Side-chain replacements in a nanobody against an archaeal RelE/ParE toxin

The target is a RelE/ParE family toxin from a type II toxin-antitoxin system of a Candidatus Woesearchaeota archaeon. Its site comprises the N-terminus, the first strand and an adjoining helical surface.

Target sequence: MFSLELSSHAIRFLNKADKALAKRIMERIKRLTENPYPSEMVRIENRKEKVYRIRVGDYRVLYTVDLPIIYILDIDKRESIYHK

Starting nanobody: EVQLVESGGGLVQAGDSLRLSCTASGRGPYLLYVAWFRQAPGKEREFVSVIEVFLDTTDYADSVRGRFSISADSAKNTVYLQMNSLKPEDTAVYYCAVAKRLGPYPGTSEEDYDHWGQGTQVTVSS

Co-folded model of the target and the binder:
Amino acid sequence: MFSLELSSHAIRFLNKADKALAKRIMERIKRLTENPYPSEMVRIENRKEKVYRIRVGDYRVLYTVDLPIIYILDIDKRESIYHK
Amino acid sequence: EVQLVESGGGLVQAGDSLRLSCTASGRGPYLLYVAWFRQAPGKEREFVSVIEVFLDTTDYADSVRGRFSISADSAKNTVYLQMNSLKPEDTAVYYCAVAKRLGPYPGTSEEDYDHWGQGTQVTVSS
Repeated sequence: MFSLELSSHAIRFLNKADKALAKRIMERIKRLTENPYPSEMVRIENRKEKVYRIRVGDYRVLYTVDLPIIYILDIDKRESIYHK
Repeated sequence: EVQLVESGGGLVQAGDSLRLSCTASGRGPYLLYVAWFRQAPGKEREFVSVIEVFLDTTDYADSVRGRFSISADSAKNTVYLQMNSLKPEDTAVYYCAVAKRLGPYPGTSEEDYDHWGQGTQVTVSS
């Protein structure tokens, strides 16, 4: 089984989110320890390193895989980023 | 690097309650697994309780189950250990510890934790 390591940005997001949202996101992230490449993940193209994305409601989780460790890079709300 | 400060220890009588706090500061992913361990004089440090902070999943050593309760306030970067029905056998230095990586199971061994506080003394008189 694999380990998770969350970036400082991801931790700060979870600390600011309400409890229900933080739990929902964290539950989904923890599933990556069993399968880092779920069928719904998307590989982000046009980057030097392999970065993957999964969705949790209106939120996106960016991660990279360097087994046995899965690094959670960022969590953000897709709509707030793309309104610009 | 994360820094942990325990507080809330003291001298109490058997049957009393105490609430310990562990507050984290500094950088890094330090409030994912947070555990309490304790060390009585002349004994090895032993597991007391653990919480997965954002999942609110908890576990306890059998010796404290039903008497102690662990909780987290992630907004304050703080984890609490509520200790009820204290016994002289609970006398120890209590340490909080954190792990930056989440494995498949909550760790109950010292080796599972990367960072440790300096401890707070709890003394329970007969």

Numbering is sequential along each chain, rather than by an antibody scheme. All structures and outcomes are computed predictions, not measurements. Replacements are always in the binder, and each variant is compared with the parent sequence, the best design up to that point.

1. Phe54 to Trp in CDR2 accompanies Leu102 to Ser in CDR3. Phe54 packs against target Leu14, Asn15 and Met26, while Leu102 touches Met26 and forms a backbone hydrogen bond with Leu4. Predicted binding is reduced, and no reliable pose emerges. Either the bulkier ring or the loss of leucine's nonpolar surface could be responsible.

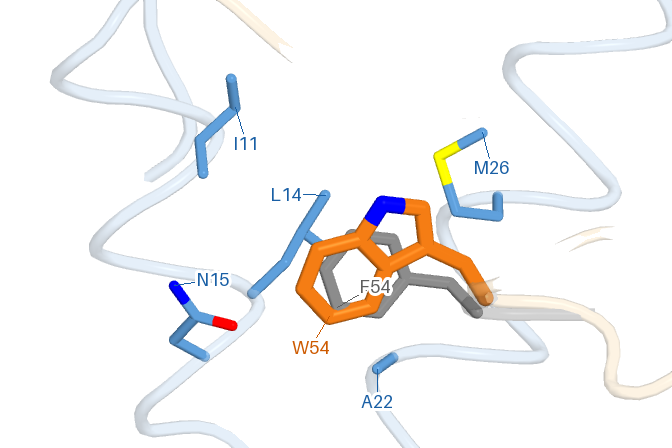
Phe54 to Trp near target Leu14, Asn15 and Met26, with the old side chain gray, the new one orange and target residues blue. Dashes in these pictures mark polar contacts in a single prediction; a bond that most other predictions lack is treated as absent in the text.

2. Pro29 to Ala in CDR1 is paired with Arg101 to Thr in CDR3. The proline rests on target Ile11, and the arginine touches Ile69 and forms a salt bridge with Glu5. Predicted binding is unchanged. Ala29 makes no lasting contact and Thr101 hydrogen-bonds to Glu5, suggesting that the salt bridge is dispensable.

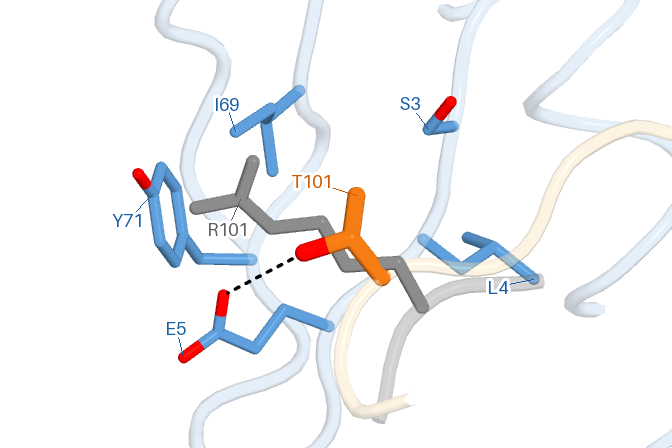
Arg101 to Thr near target Ser3, Leu4, Glu5 and Ile69.

3. This variant combines Phe54 to Tyr, Asp56 to Ser and Lys100 to Thr. Phe54 occupies the helical surface, Asp56 grazes target Lys19, and Lys100 lies against Glu5. The combination is predicted to be harmless. Tyr54 keeps Leu14 and Met26 and hydrogen-bonds to Asn15, so a hydroxyl apparently fits here. Ser56 and Thr100 contribute little contact.

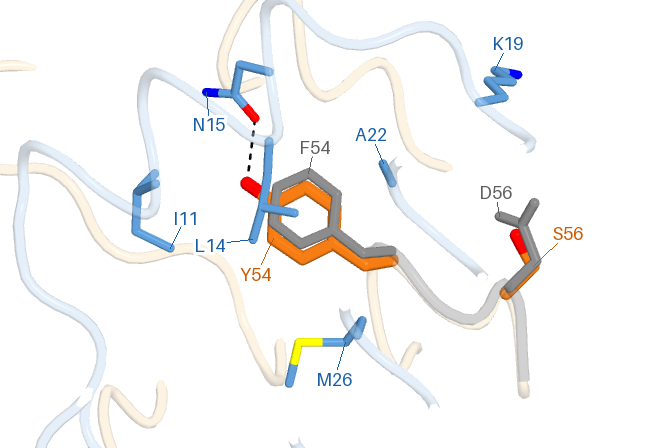
Phe54 to Tyr and Asp56 to Ser near target Leu14, Asn15, Lys19 and Met26.

4. Lys100 to Arg and Leu102 to Phe enlarge residues touching target Glu5 and Leu4/Met26, respectively. The variant ranks about level with the parent sequence. Arg100 forms a salt bridge with Glu5, and Phe102 keeps the backbone bond while packing against Leu4 and Met26. These extra contacts bring no evident gain, perhaps partly because water competes for exposed charges.

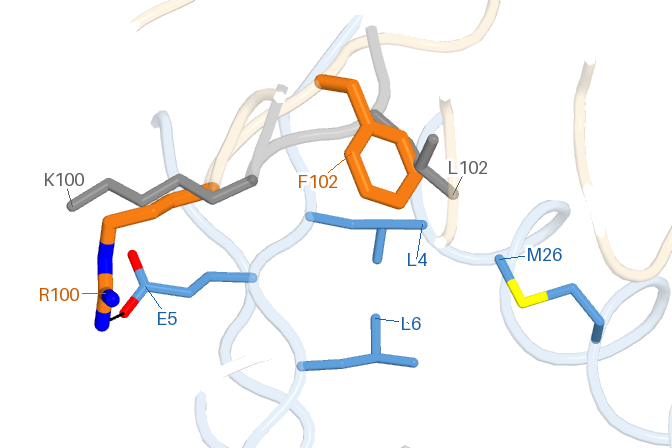
Leu102 to Phe and Lys100 to Arg near target Leu4, Glu5 and Met26.

5. Tyr33 to Val, Arg101 to Thr and Pro106 to Leu come together. Tyr33 brushes target Lys30, Arg101 engages Glu5 and Ile69, and Pro106 has no regular partner. Predicted affinity increases greatly, and this becomes the parent sequence. Thr101 packs against Leu4, and binder Leu102 gains Lys30, while binder Leu32 loses Ile11. Val33 and Leu106 make no stable target contact. The loops may settle differently, but the contacts do not explain so large a gain, and no single replacement can be credited.

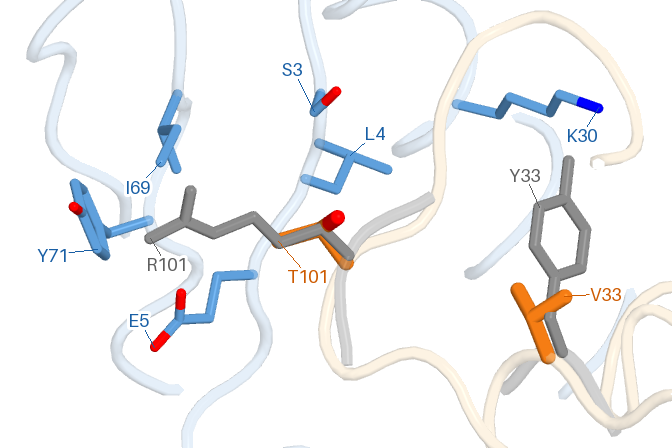
Arg101 to Thr and Tyr33 to Val near target Leu4, Glu5 and Lys30.

6. Phe54 to Gln is combined with Pro104 to Trp, altering the ring on target Leu14, Asn15 and Met26 and the proline on Met1. Predicted binding falls sharply, leaving no dependable pose. Glutamine may cover the nonpolar patch poorly, or removing proline may loosen CDR3.

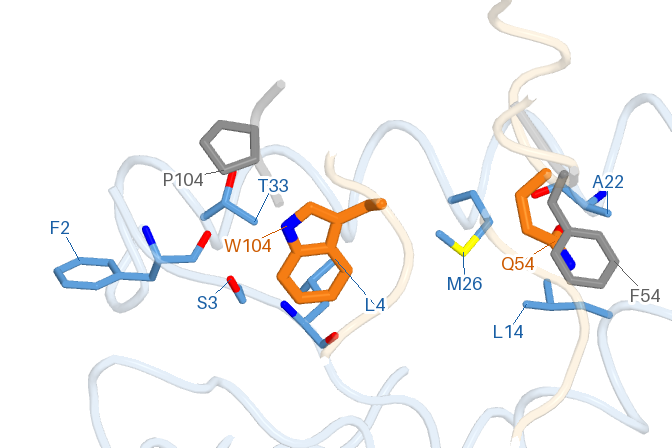
Pro104 to Trp and Phe54 to Gln, overlaid on the parent pose near target Phe2, Leu14, Met26 and Thr33.

7. The replacements are Leu32 to Thr, Leu55 to Lys and Gly103 to Ala. Leu32 contacts target Leu6, Leu55 spans Met26, Glu27 and Lys30, and Gly103 skims Phe2, Ser3 and Lys30. The variant ranks far lower and has no credible pose. Two hydrophobic side chains are lost, and Lys55 may also be repelled by target Lys23 and Lys30.

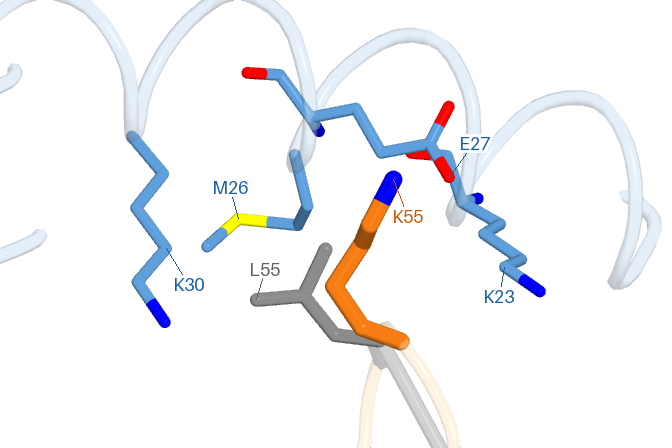
Leu55 to Lys, overlaid on the parent pose near target Lys23, Met26, Glu27 and Lys30.

8. Glu52 to Asp joins Leu55 to Lys in CDR2. Glu52 forms a salt bridge with target Lys30, which Leu55 also touches, along with Met26 and Glu27. The pair is predicted to be very harmful, and the pose is uncertain. Aspartate may be too short for the bridge. Lys55 is suspect because it also occurs in variant 7, although it is never tested alone.

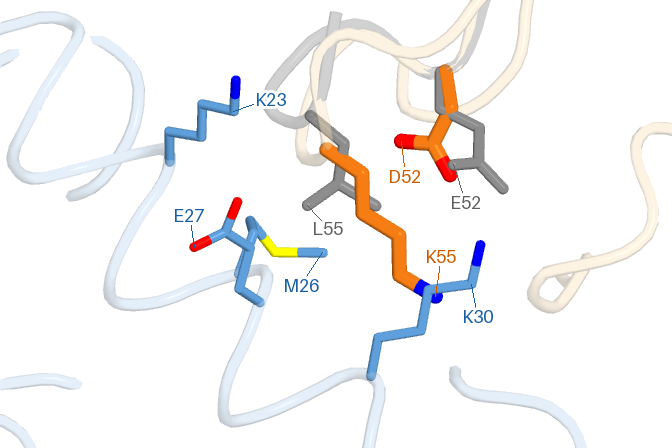
Leu55 to Lys and Glu52 to Asp, overlaid on the parent pose near target Met26, Glu27 and Lys30.

9. Pro29 to Ala and Val34 to Ala both lie in CDR1. Pro29 now touches target Ser8 and Ile11, whereas Val34 has no consistent partner. Predicted binding is improved, and both alanines enter the parent sequence. Neither holds a target contact, and binder Leu55 loses Lys30, so the contacts offer no explanation. An effect on loop shape is possible.

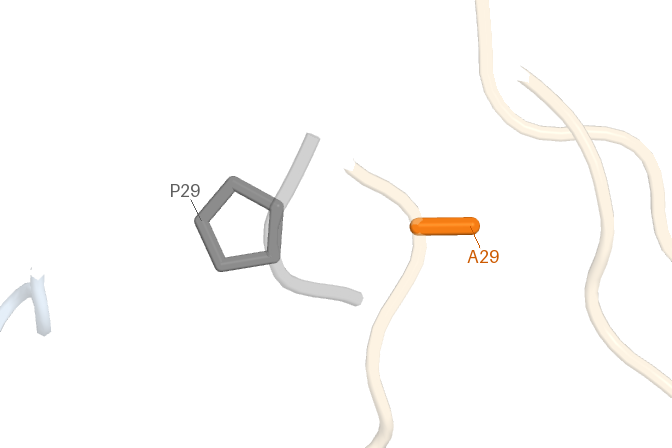
Pro29 to Ala in superposed structures, with no target residue close enough to be drawn.

10. Tyr30 to Lys and Leu32 to Glu introduce charges into CDR1. Tyr30 packs against target Ile11 and hydrogen-bonds to the backbone of Leu6, whose surface Leu32 covers. Predicted affinity decreases steeply, with no reliable pose. Shielding charges from water against this nonpolar patch is probably costly.

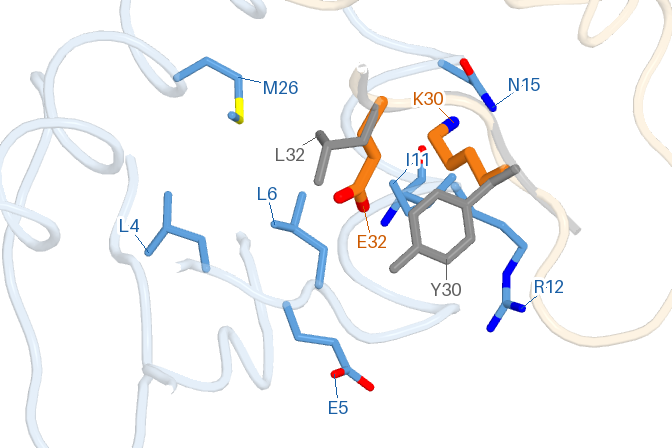
Leu32 to Glu and Tyr30 to Lys, overlaid on the parent pose near target Leu6, Ile11 and Arg12.

11. CDR3 receives Leu102 to Phe, Gly103 to Ala and Tyr105 to Leu. Leu102 engages target Leu4 and Lys30, Gly103 lightly touches Phe2, Ser3, Lys30 and Thr33, and Tyr105 rests on Met1. The set is predicted to weaken binding. Phe102 adds Met26, but Ala103 only brushes Ser3 and Leu105 leaves Met1. Binder Tyr30, Phe54 and Thr101 each lose a contact, suggesting a wider shift in fit.

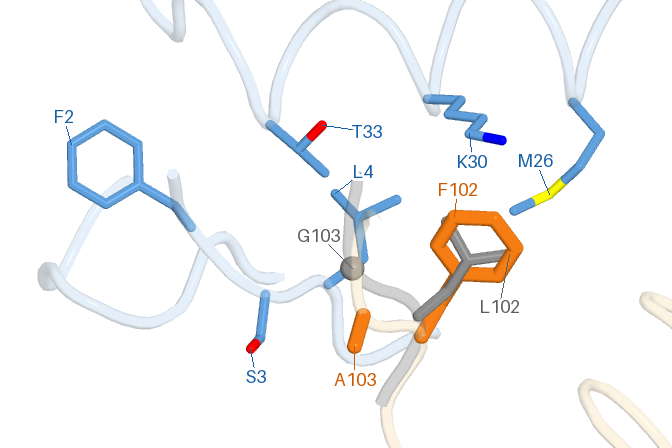
Leu102 to Phe and Gly103 to Ala near target Ser3, Leu4, Met26 and Lys30.

12. Leu102 to Ser, Gly103 to Asp and Pro104 to Arg alter the stretch facing target Leu4 and Lys30, where Pro104 contacts Met1 and Thr33. This variant ranks lower. Ser102 keeps the backbone bond, new hydrogen bonds reach Ser3 and Lys30, and Arg104 lies against Glu34. These polar contacts apparently do not repay the lost packing.

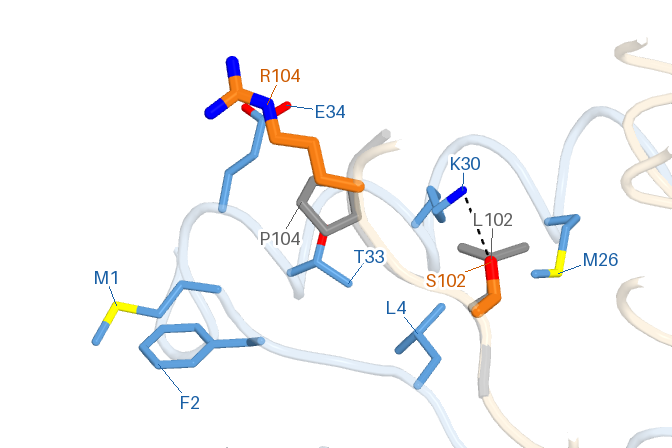
Leu102 to Ser and Pro104 to Arg near target Met1, Leu4, Lys30 and Glu34.

13. Asp56 to Gly in CDR2 and Gly107 to Ala in CDR3 replace residues without persistent target contacts. Predicted affinity stays about the same. The new residues are similarly uninvolved, which probably explains the tolerance, although binder Phe54 loses its contact with Ile11.

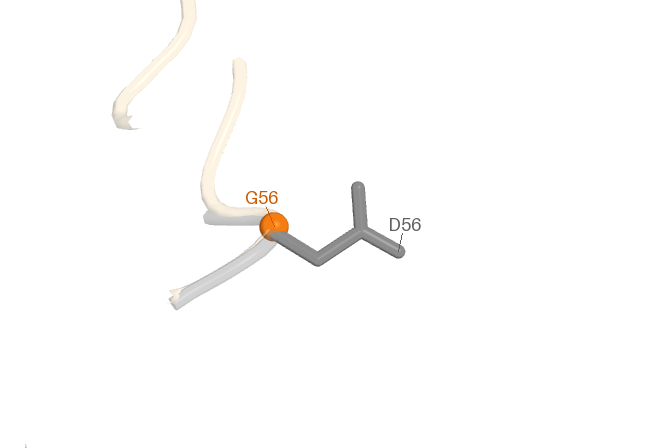
Asp56 to Gly, with no target residue close enough to be drawn.

14. Tyr30 to Ser is paired with Leu102 to Gln. The tyrosine engages target Leu6 and Ile11, and the leucine Leu4 and Lys30. Predicted binding is reduced. Ser30 keeps Ile11 but loses the hydrogen bond, and Gln102 retains only its backbone bond. As in variants 1 and 12, a polar residue at 102 accompanies a decline, plausibly through poorer packing.

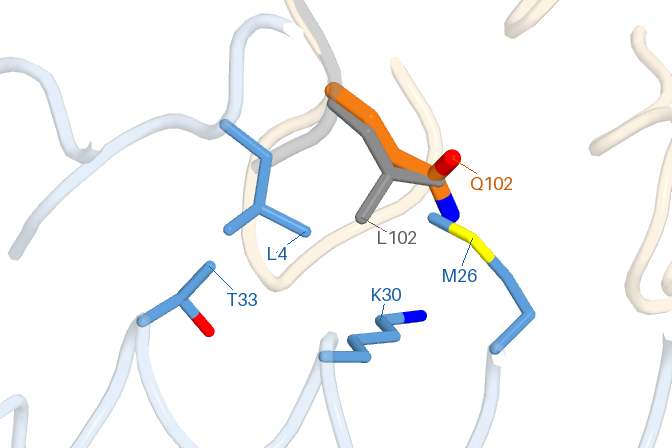
Leu102 to Gln near target Leu4, Met26 and Lys30.

15. Tyr30 to Trp, Gly103 to Gln and Tyr105 to Thr affect contacts with target Leu6 and Ile11, the region around Ser3 and Lys30, and Met1, respectively. Together they are predicted to be harmless. Trp30 packs against Ser8 and Ile11, Gln103 makes only glancing contacts, and Thr105 leaves Met1, while binder Pro104 gains Phe2. The added packing may offset the lost contacts, including Tyr30's hydrogen bond.

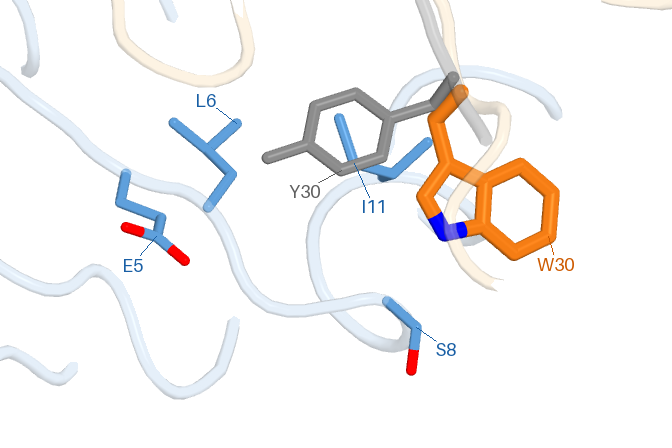
Tyr30 to Trp near target Leu6, Ser8 and Ile11.

16. Glu52 to Gln accompanies Leu102 to Gln and Tyr105 to Leu. Glu52 pairs with target Lys30, Leu102 engages Leu4 and Lys30, and Tyr105 covers Met1. Predicted binding is greatly reduced. Gln52 merely grazes Met26, Gln102 keeps only its backbone bond, Leu105 leaves Met1, and binder Tyr30 and Thr101 lose their strand contacts. The drop exceeds those in variants 11 and 14, which implicates the missing salt bridge without isolating it.

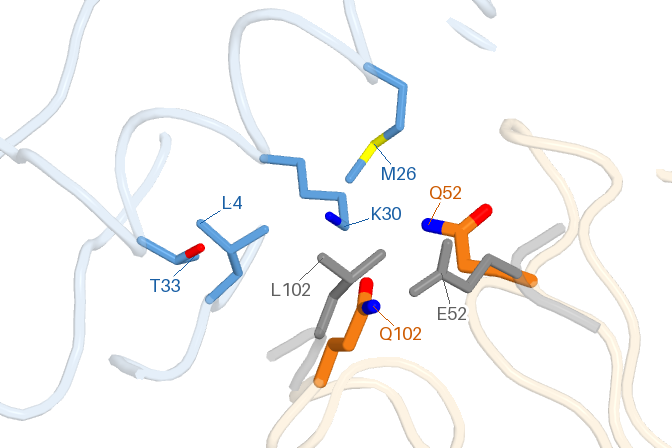
Leu102 to Gln and Glu52 to Gln near target Leu4, Met26 and Lys30.

The best design is variant 9, carrying Pro29 to Ala, Tyr33 to Val, Val34 to Ala, Arg101 to Thr and Pro106 to Leu. It ranks far above the start, with a confidently predicted interface.

Final sequence: EVQLVESGGGLVQAGDSLRLSCTASGRGAYLLVAAWFRQAPGKEREFVSVIEVFLDTTDYADSVRGRFSISADSAKNTVYLQMNSLKPEDTAVYYCAVAKTLGPYLGTSEEDYDHWGQGTQVTVSS

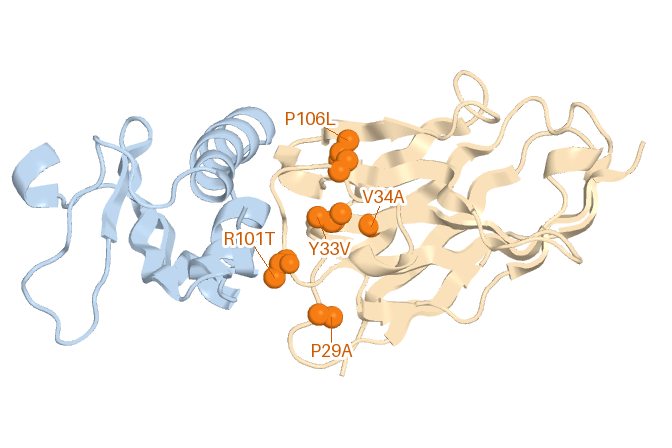
The final complex, with the target pale blue, the binder pale orange and side chains that differ from the start as orange spheres.

The predictions favor nonpolar coverage of this site, supported by a few polar links, although the combined replacements leave individual contributions uncertain. On the helices, they favor Phe or Tyr at binder position 54 over target Leu14 and Met26, leucine at 55, and glutamate at 52 to pair with Lys30. Along the strand, they favor an aromatic residue at 30 against Ile11, leucine at 32 against Leu6, and a hydrophobic residue at 102, with its backbone bonded to Leu4. Thr101 beside the strand and Pro104 over Met1 and Thr33 add further packing, while salt bridges to Glu5 appear optional.

The predictions argue against charges at binder positions 30, 32 and 55, polar side chains at 102, Trp or Gln at 54, and shortening or neutralizing Glu52. Extra hydrogen bonds do not appear to substitute for nonpolar packing on this target.